# Nanobody substitutions against a Bacillota helix-turn-helix regulator

A tyrosine in a short loop between two helices marked this site on the target, a helix-turn-helix transcriptional regulator from Bacillota. The binder was a 124-residue nanobody. All structures and effects on binding described here were predicted by computer, not measured.

Target sequence: MKPRTWLKDYRSHFNYTQNDMAELLGIAVTTYASYEQGHRTPKVSSAKRYAQKMNINWSYFFTDDVRISYHNNKKEVTA

Starting nanobody: QVQLVESGGGLVQAGGSLTLSCVASGRTDSLNAMGWFRQAPGKEREFVAAIVLIISKTNYADSVKGRFTISRDDAKNTVYLQMNSLKPEETAVYYCAASKPPTLSPPSDEYDYWGQGTQVTVSS

Numbering runs sequentially along each chain, not by an antibody scheme. The tyrosine was target Tyr16. Nanobody CDR2 lay against it and target Asp20, Glu23 and Leu24, while CDR3 reached target His13, Phe14 and Asn55. Each design was made from the best one so far, called the reference.

## 1. V52A

Nanobody Val52, in CDR2, only grazed target Tyr16 and Leu24. With alanine there, the design scored level with the reference and was not kept. Ala52 still brushed Tyr16, and nanobody Ile55 gained packing on target Asp20. The valine's extra methyl groups probably contributed little.

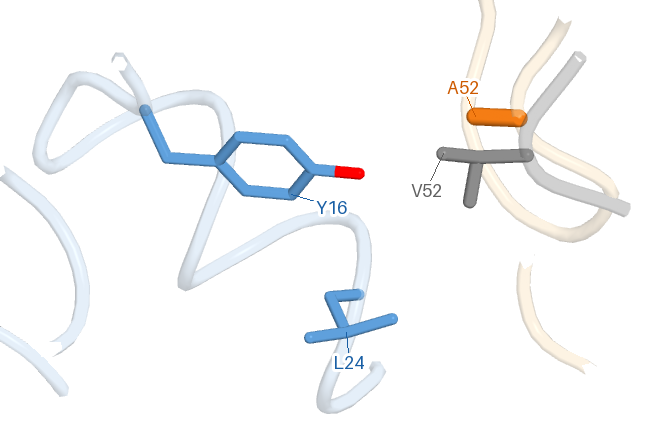
V52A beside target Tyr16 and Leu24, with the old side chain gray, the new one orange and target residues blue. Here and below, any dashes link polar atoms that lie close in one sampled model; the text goes by what most predictions agree on, which may be fewer bonds.

## 2. I55V

In CDR2, nanobody Ile55 packed against target Tyr16, Glu23 and Leu24. Shortening it to valine was computed to be unfavorable. The complex could not be modelled with confidence, so the idea that the missing carbon had helped fill this patch remained an inference.

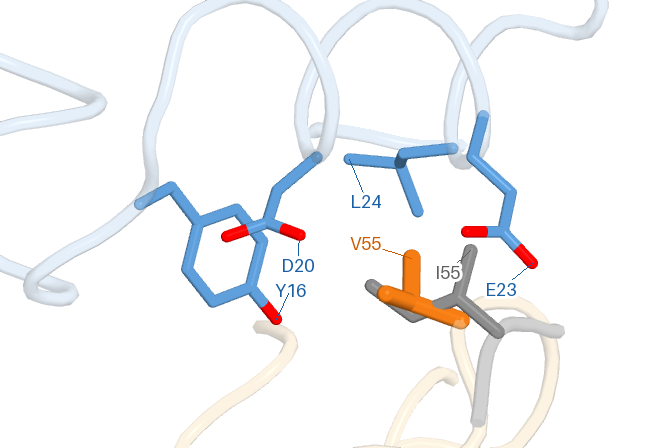
I55V with target Tyr16, Asp20, Glu23 and Leu24.

## 3. K100Y

Nanobody Lys100, in CDR3, rested on target Asn55. The tyrosine design scored below the reference. No reliable binding arrangement emerged, leaving it unclear whether the stiff ring or the lost charge was responsible.

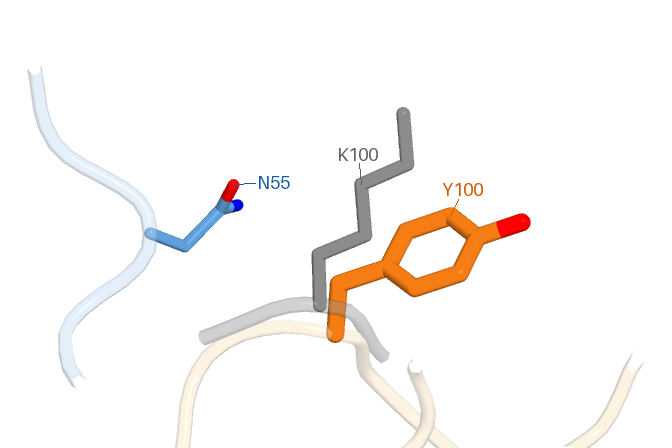
K100Y next to target Asn55.

## 4. K100T

Here the same lysine, lying against target Asn55, became a short, branched threonine. This was also inferior by the score, again without a trustworthy model. Both a larger and a smaller replacement had now cost something, perhaps because neither had lysine's flexible chain.

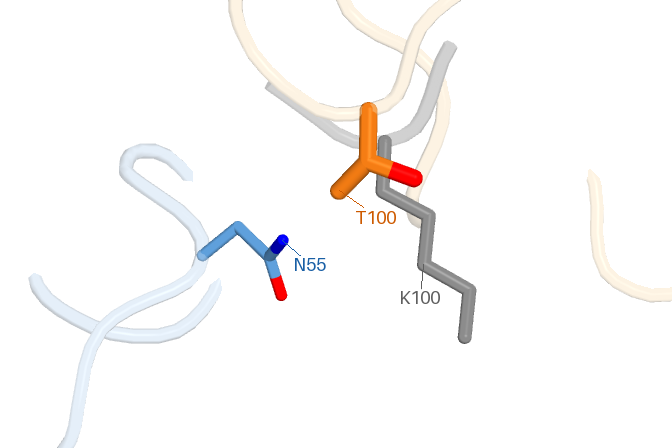
K100T next to target Asn55.

## 5. I54Y

Nanobody Ile54, in CDR2, packed on target Leu24 and Lys53. Tyrosine made no appreciable difference to the score, and the reference stayed. The ring only skimmed target Glu23 and Lys53, while nanobody Pro102 gained packing on target Tyr16. Close packing at position 54 therefore seemed dispensable.

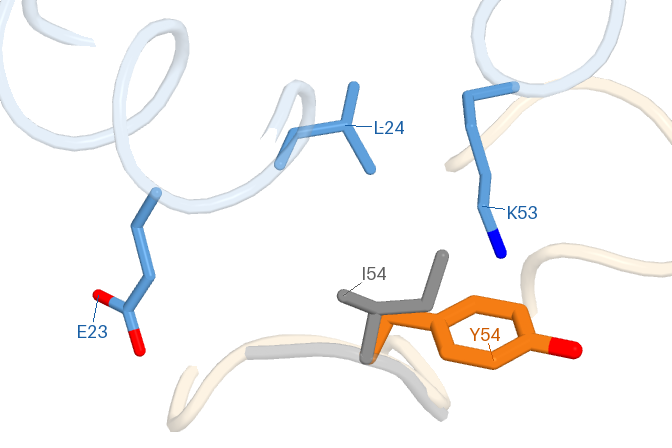
I54Y among target Glu23, Leu24 and Lys53.

## 6. I55Q

Glutamine replaced nanobody Ile55 over target Tyr16, Glu23 and Leu24. The substitution was computed to be unfavorable, and the nanobody's placement became uncertain. A polar amide would plausibly be a poor partner for an aromatic ring and a leucine.

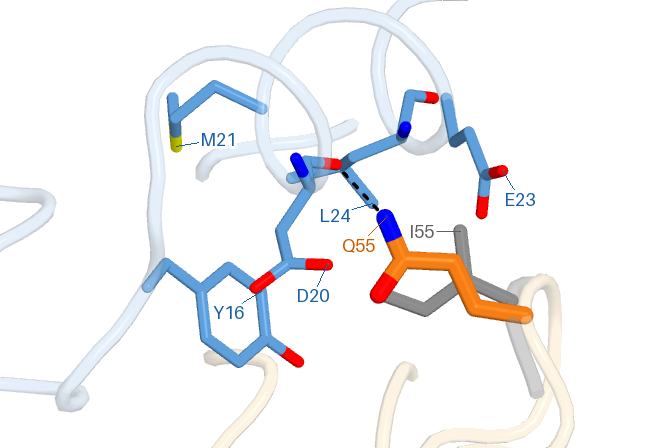
I55Q with target Tyr16, Asp20, Met21, Glu23 and Leu24.

## 7. P101D

Nanobody Pro101, in CDR3, sat against target Phe14 and Asn55. With aspartate, the design scored far above the reference and replaced it.

Asp101 kept the Phe14 packing and added a hydrogen bond to Asn55, which proline's side chain cannot make. Nanobody Pro102 also settled onto Phe14, although nanobody Glu110 lost its hydrogen bond to target His13. The likely advantage was a compact acceptor that served the polar asparagine while still fitting beside the ring.

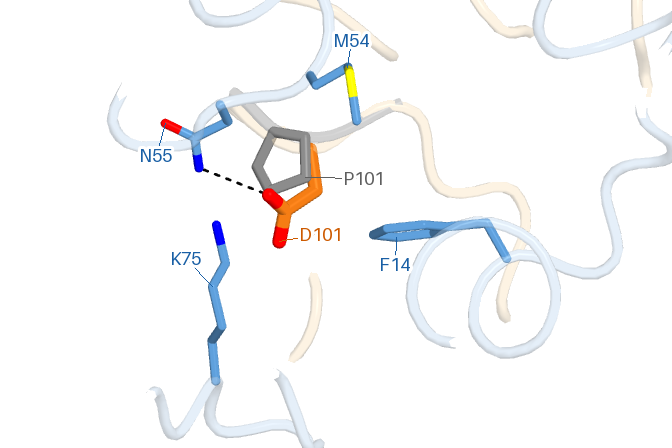
P101D with target Phe14, Met54, Asn55 and Lys75.

## 8. D101Y

The new nanobody Asp101, packed on target Phe14 and hydrogen-bonded to target Asn55, was exchanged for tyrosine. The result was far inferior by the score.

Tyr101 touched target Phe14, Asn55 and Lys75 but lacked the aspartate's hydrogen bond. Despite some gains elsewhere, nanobody Asp29 and Asn32 in CDR1 lost their hydrogen bonds to the target backbone around Gln52 and Lys53. The bulky ring may have shifted the nanobody while removing a useful carboxylate.

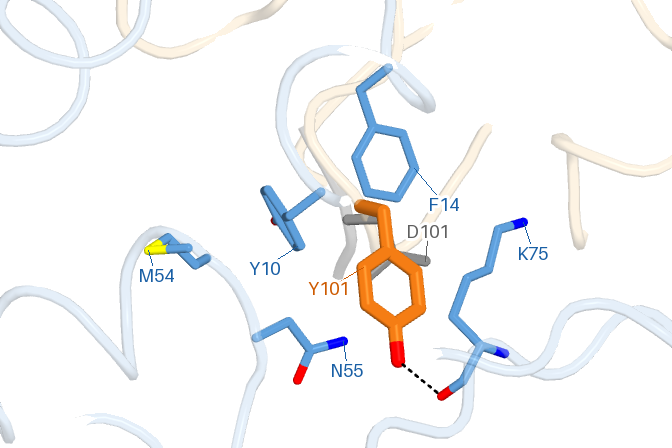
D101Y with target Tyr10, Phe14, Met54, Asn55 and Lys75.

## 9. T103A

Nanobody Thr103, in CDR3, packed on target Phe14. Trimming it to alanine was computed to be strongly unfavorable. Ala103 still touched Phe14, and nanobody Asn32 lost some contact with target Gln52 and Lys53. These changes hardly explained so large a drop, though threonine's branched side chain may have helped shape the loop.

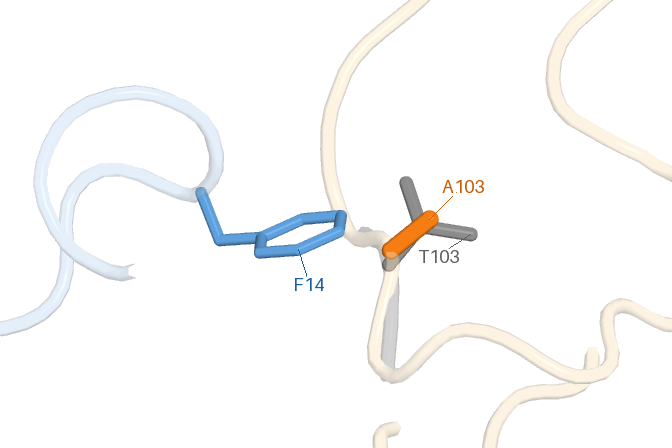
T103A against target Phe14.

## 10. D109F

Further along CDR3, nanobody Asp109 packed on and hydrogen-bonded to target Asn73. The phenylalanine design scored about the same as the reference and was not adopted. Phe109 also packed on Asn73, with a backbone hydrogen bond between them. Tolerance of such different chemistry suggested an undemanding position.

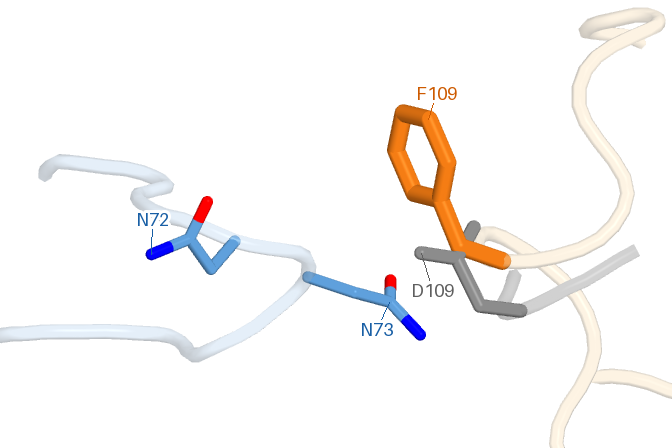
D109F near target Asn72 and Asn73.

## 11. I54Y/K57A/P107I

In CDR2, nanobody Ile54 packed on target Leu24 and Lys53, and nanobody Lys57 lay on target Tyr16 while forming a salt bridge with target Asp20. Nanobody Pro107, in CDR3, made glancing contact with target Asn73. Together the substitutions scored far below the reference and gave no dependable model.

I54Y alone had been neutral in the starting design, so suspicion fell on the lost salt bridge or the lost proline rigidity. Neither was tested separately.

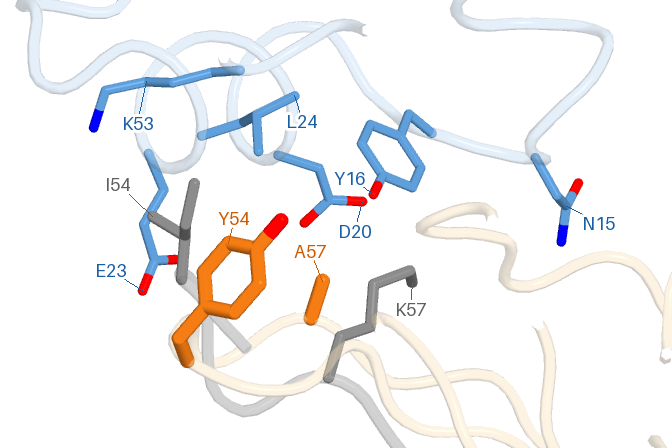
K57A and I54Y with target Asn15, Tyr16, Asp20, Glu23, Leu24 and Lys53.

## 12. I55V

Valine was now tried in the reference carrying Asp101, where nanobody Ile55 still covered target Tyr16, Glu23 and Leu24. It was inferior by the score. Val55 retained Glu23 and Leu24 but no longer packed on Tyr16, suggesting that isoleucine's extra carbon helped span the patch.

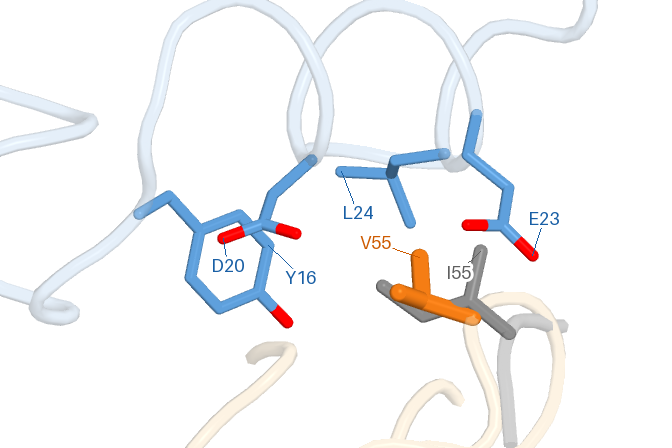
I55V with target Tyr16, Asp20, Glu23 and Leu24.

## 13. S105N

Nanobody Ser105, in CDR3, had no consistent contact with the target. Asparagine was computed to be favorable, and this design became the reference.

Asn105 hydrogen-bonded to the backbone of target His13, probably because its longer side chain reached where serine could not. Nanobody Glu110 regained its hydrogen bond to His13, and nanobody Asp101 formed a salt bridge with target Lys75. These gains apparently outweighed the loss of Pro102 packing on target Phe14 and of a CDR1 hydrogen bond.

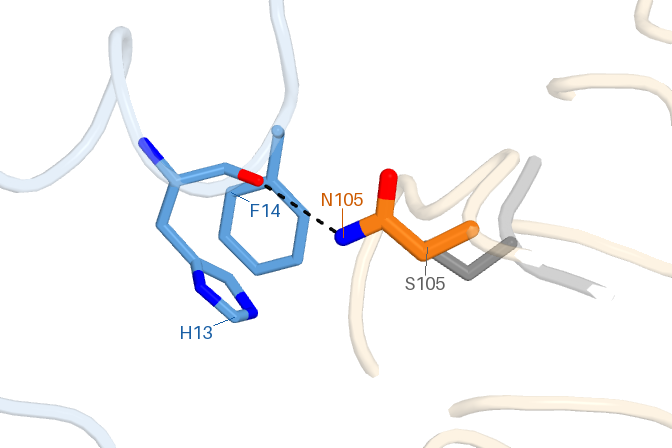
S105N beside target His13 and Phe14.

## 14. V52A/I55V/K100L

Nanobody Val52 lightly touched target Tyr16 and Leu24, nanobody Ile55 packed on those two and Glu23, and nanobody Lys100 leaned on target Asn55. The triple substitution was computed to be roughly neutral and was not carried forward.

Ala52 brushed Tyr16 and Leu100 barely reached Asn55, but this time Val55 kept all of isoleucine's partners. Nanobody Lys57 gained a hydrogen bond to the backbone of target Asn15, and nanobody Pro102 packed on target Phe14 and Tyr16. The smaller residue at 52 may have let CDR2 sit closer, although the effects could not be separated.

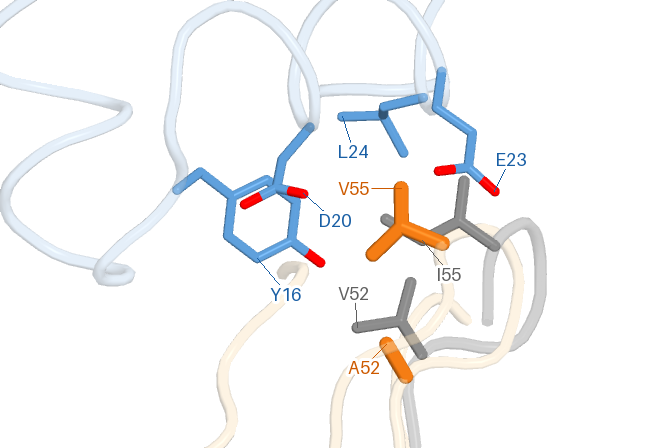
I55V and V52A with target Tyr16, Asp20, Glu23 and Leu24.

## 15. I55V

This design changed only nanobody Ile55, lying on target Tyr16, Glu23 and Leu24, in the reference carrying Asp101 and Asn105. It scored below that reference. Val55 again lost its packing on Tyr16, which supported the idea that the accompanying substitutions had compensated for it in design 14.

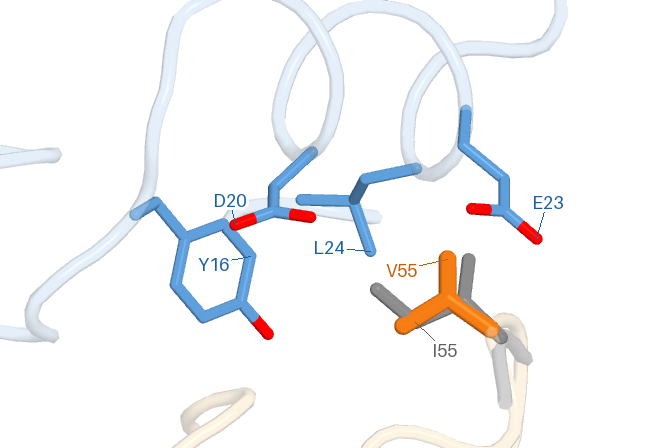
I55V with target Tyr16, Asp20, Glu23 and Leu24.

## 16. I55N

Asparagine took the place of nanobody Ile55 against target Tyr16, Glu23 and Leu24. The computed effect was unfavorable. The new side chain only grazed Leu24, and nearby nanobody Lys57 lost its packing on target Tyr16 and Asp20. A short polar residue seemed unable to hold this part of CDR2 against the target.

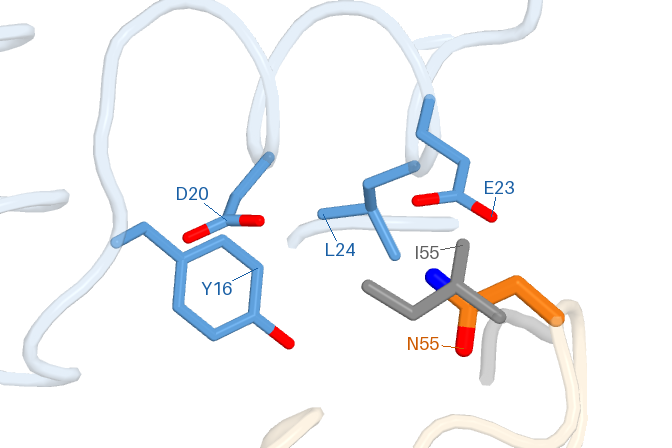
I55N with target Tyr16, Asp20, Glu23 and Leu24.

## 17. N32S/V52A/D109E

Nanobody Asn32, in CDR1, hydrogen-bonded to the backbone of target Gln52 and Lys53 and packed on the latter. Nanobody Val52 grazed target Tyr16 and Leu24, and nanobody Asp109 packed on target Asn72 and Asn73. The combination was superior by the score and became the reference.

Ser32, Ala52 and Glu109 only brushed target Lys53, Tyr16 and Asn73, respectively. The new contacts were elsewhere in CDR2: Ile55 packed on target Asp20, Ser56 made a backbone hydrogen bond with target Glu23, and Lys57 bonded to the backbone of target Asn15. Looser contacts at the edges may have let CDR2 seat better. No single substitution could be credited, and V52A alone had been neutral in the starting design.

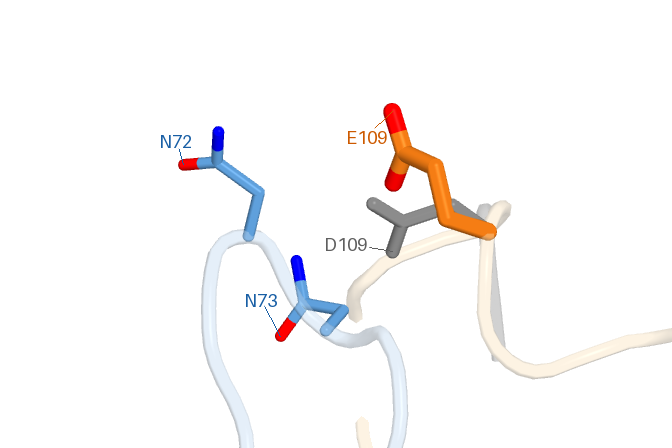
D109E near target Asn72 and Asn73.

## What the predictions favored at this site

The best design overall was design 17, carrying N32S/V52A/P101D/S105N/D109E. It scored far above the starting nanobody, and its interface was modelled with confidence.

Final nanobody: QVQLVESGGGLVQAGGSLTLSCVASGRTDSLSAMGWFRQAPGKEREFVAAIALIISKTNYADSVKGRFTISRDDAKNTVYLQMNSLKPEETAVYYCAASKDPTLNPPSEEYDYWGQGTQVTVSS

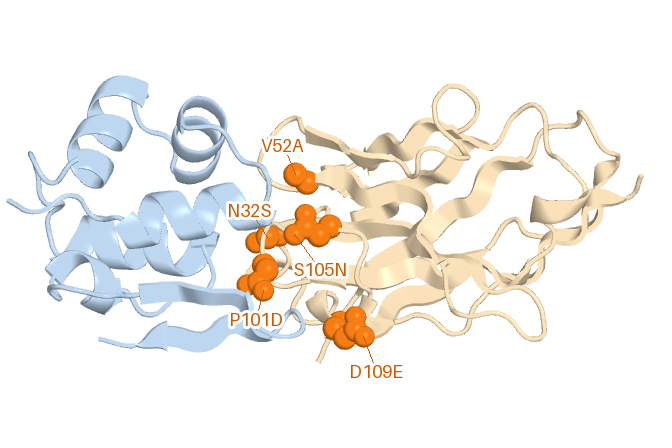
The final complex, with the target pale blue, the nanobody pale orange and side chains that differ from the start as orange spheres.

In CDR2, the predictions favored a hydrophobic residue at position 55 long enough to span target Tyr16, Glu23 and Leu24, and isoleucine was the best tried. Beside it, nanobody Lys57 supplied a positive charge for target Asp20, though its contribution was never isolated.

In CDR3, they favored a small acidic residue at 101 facing target Asn55 and Lys75, threonine at 103 against target Phe14, and asparagine at 105 reaching the backbone of target His13. Nanobody Pro102, never varied, packed among target Tyr10, Phe14 and Tyr16. Nanobody positions 52, 54 and 109 were more forgiving, and the CDR1 hydrogen bonds proved expendable in the best combination.

The predictions argued against polar residues at nanobody position 55, or valine there on its own, as well as tyrosine or threonine at 100, tyrosine at 101 and alanine at 103.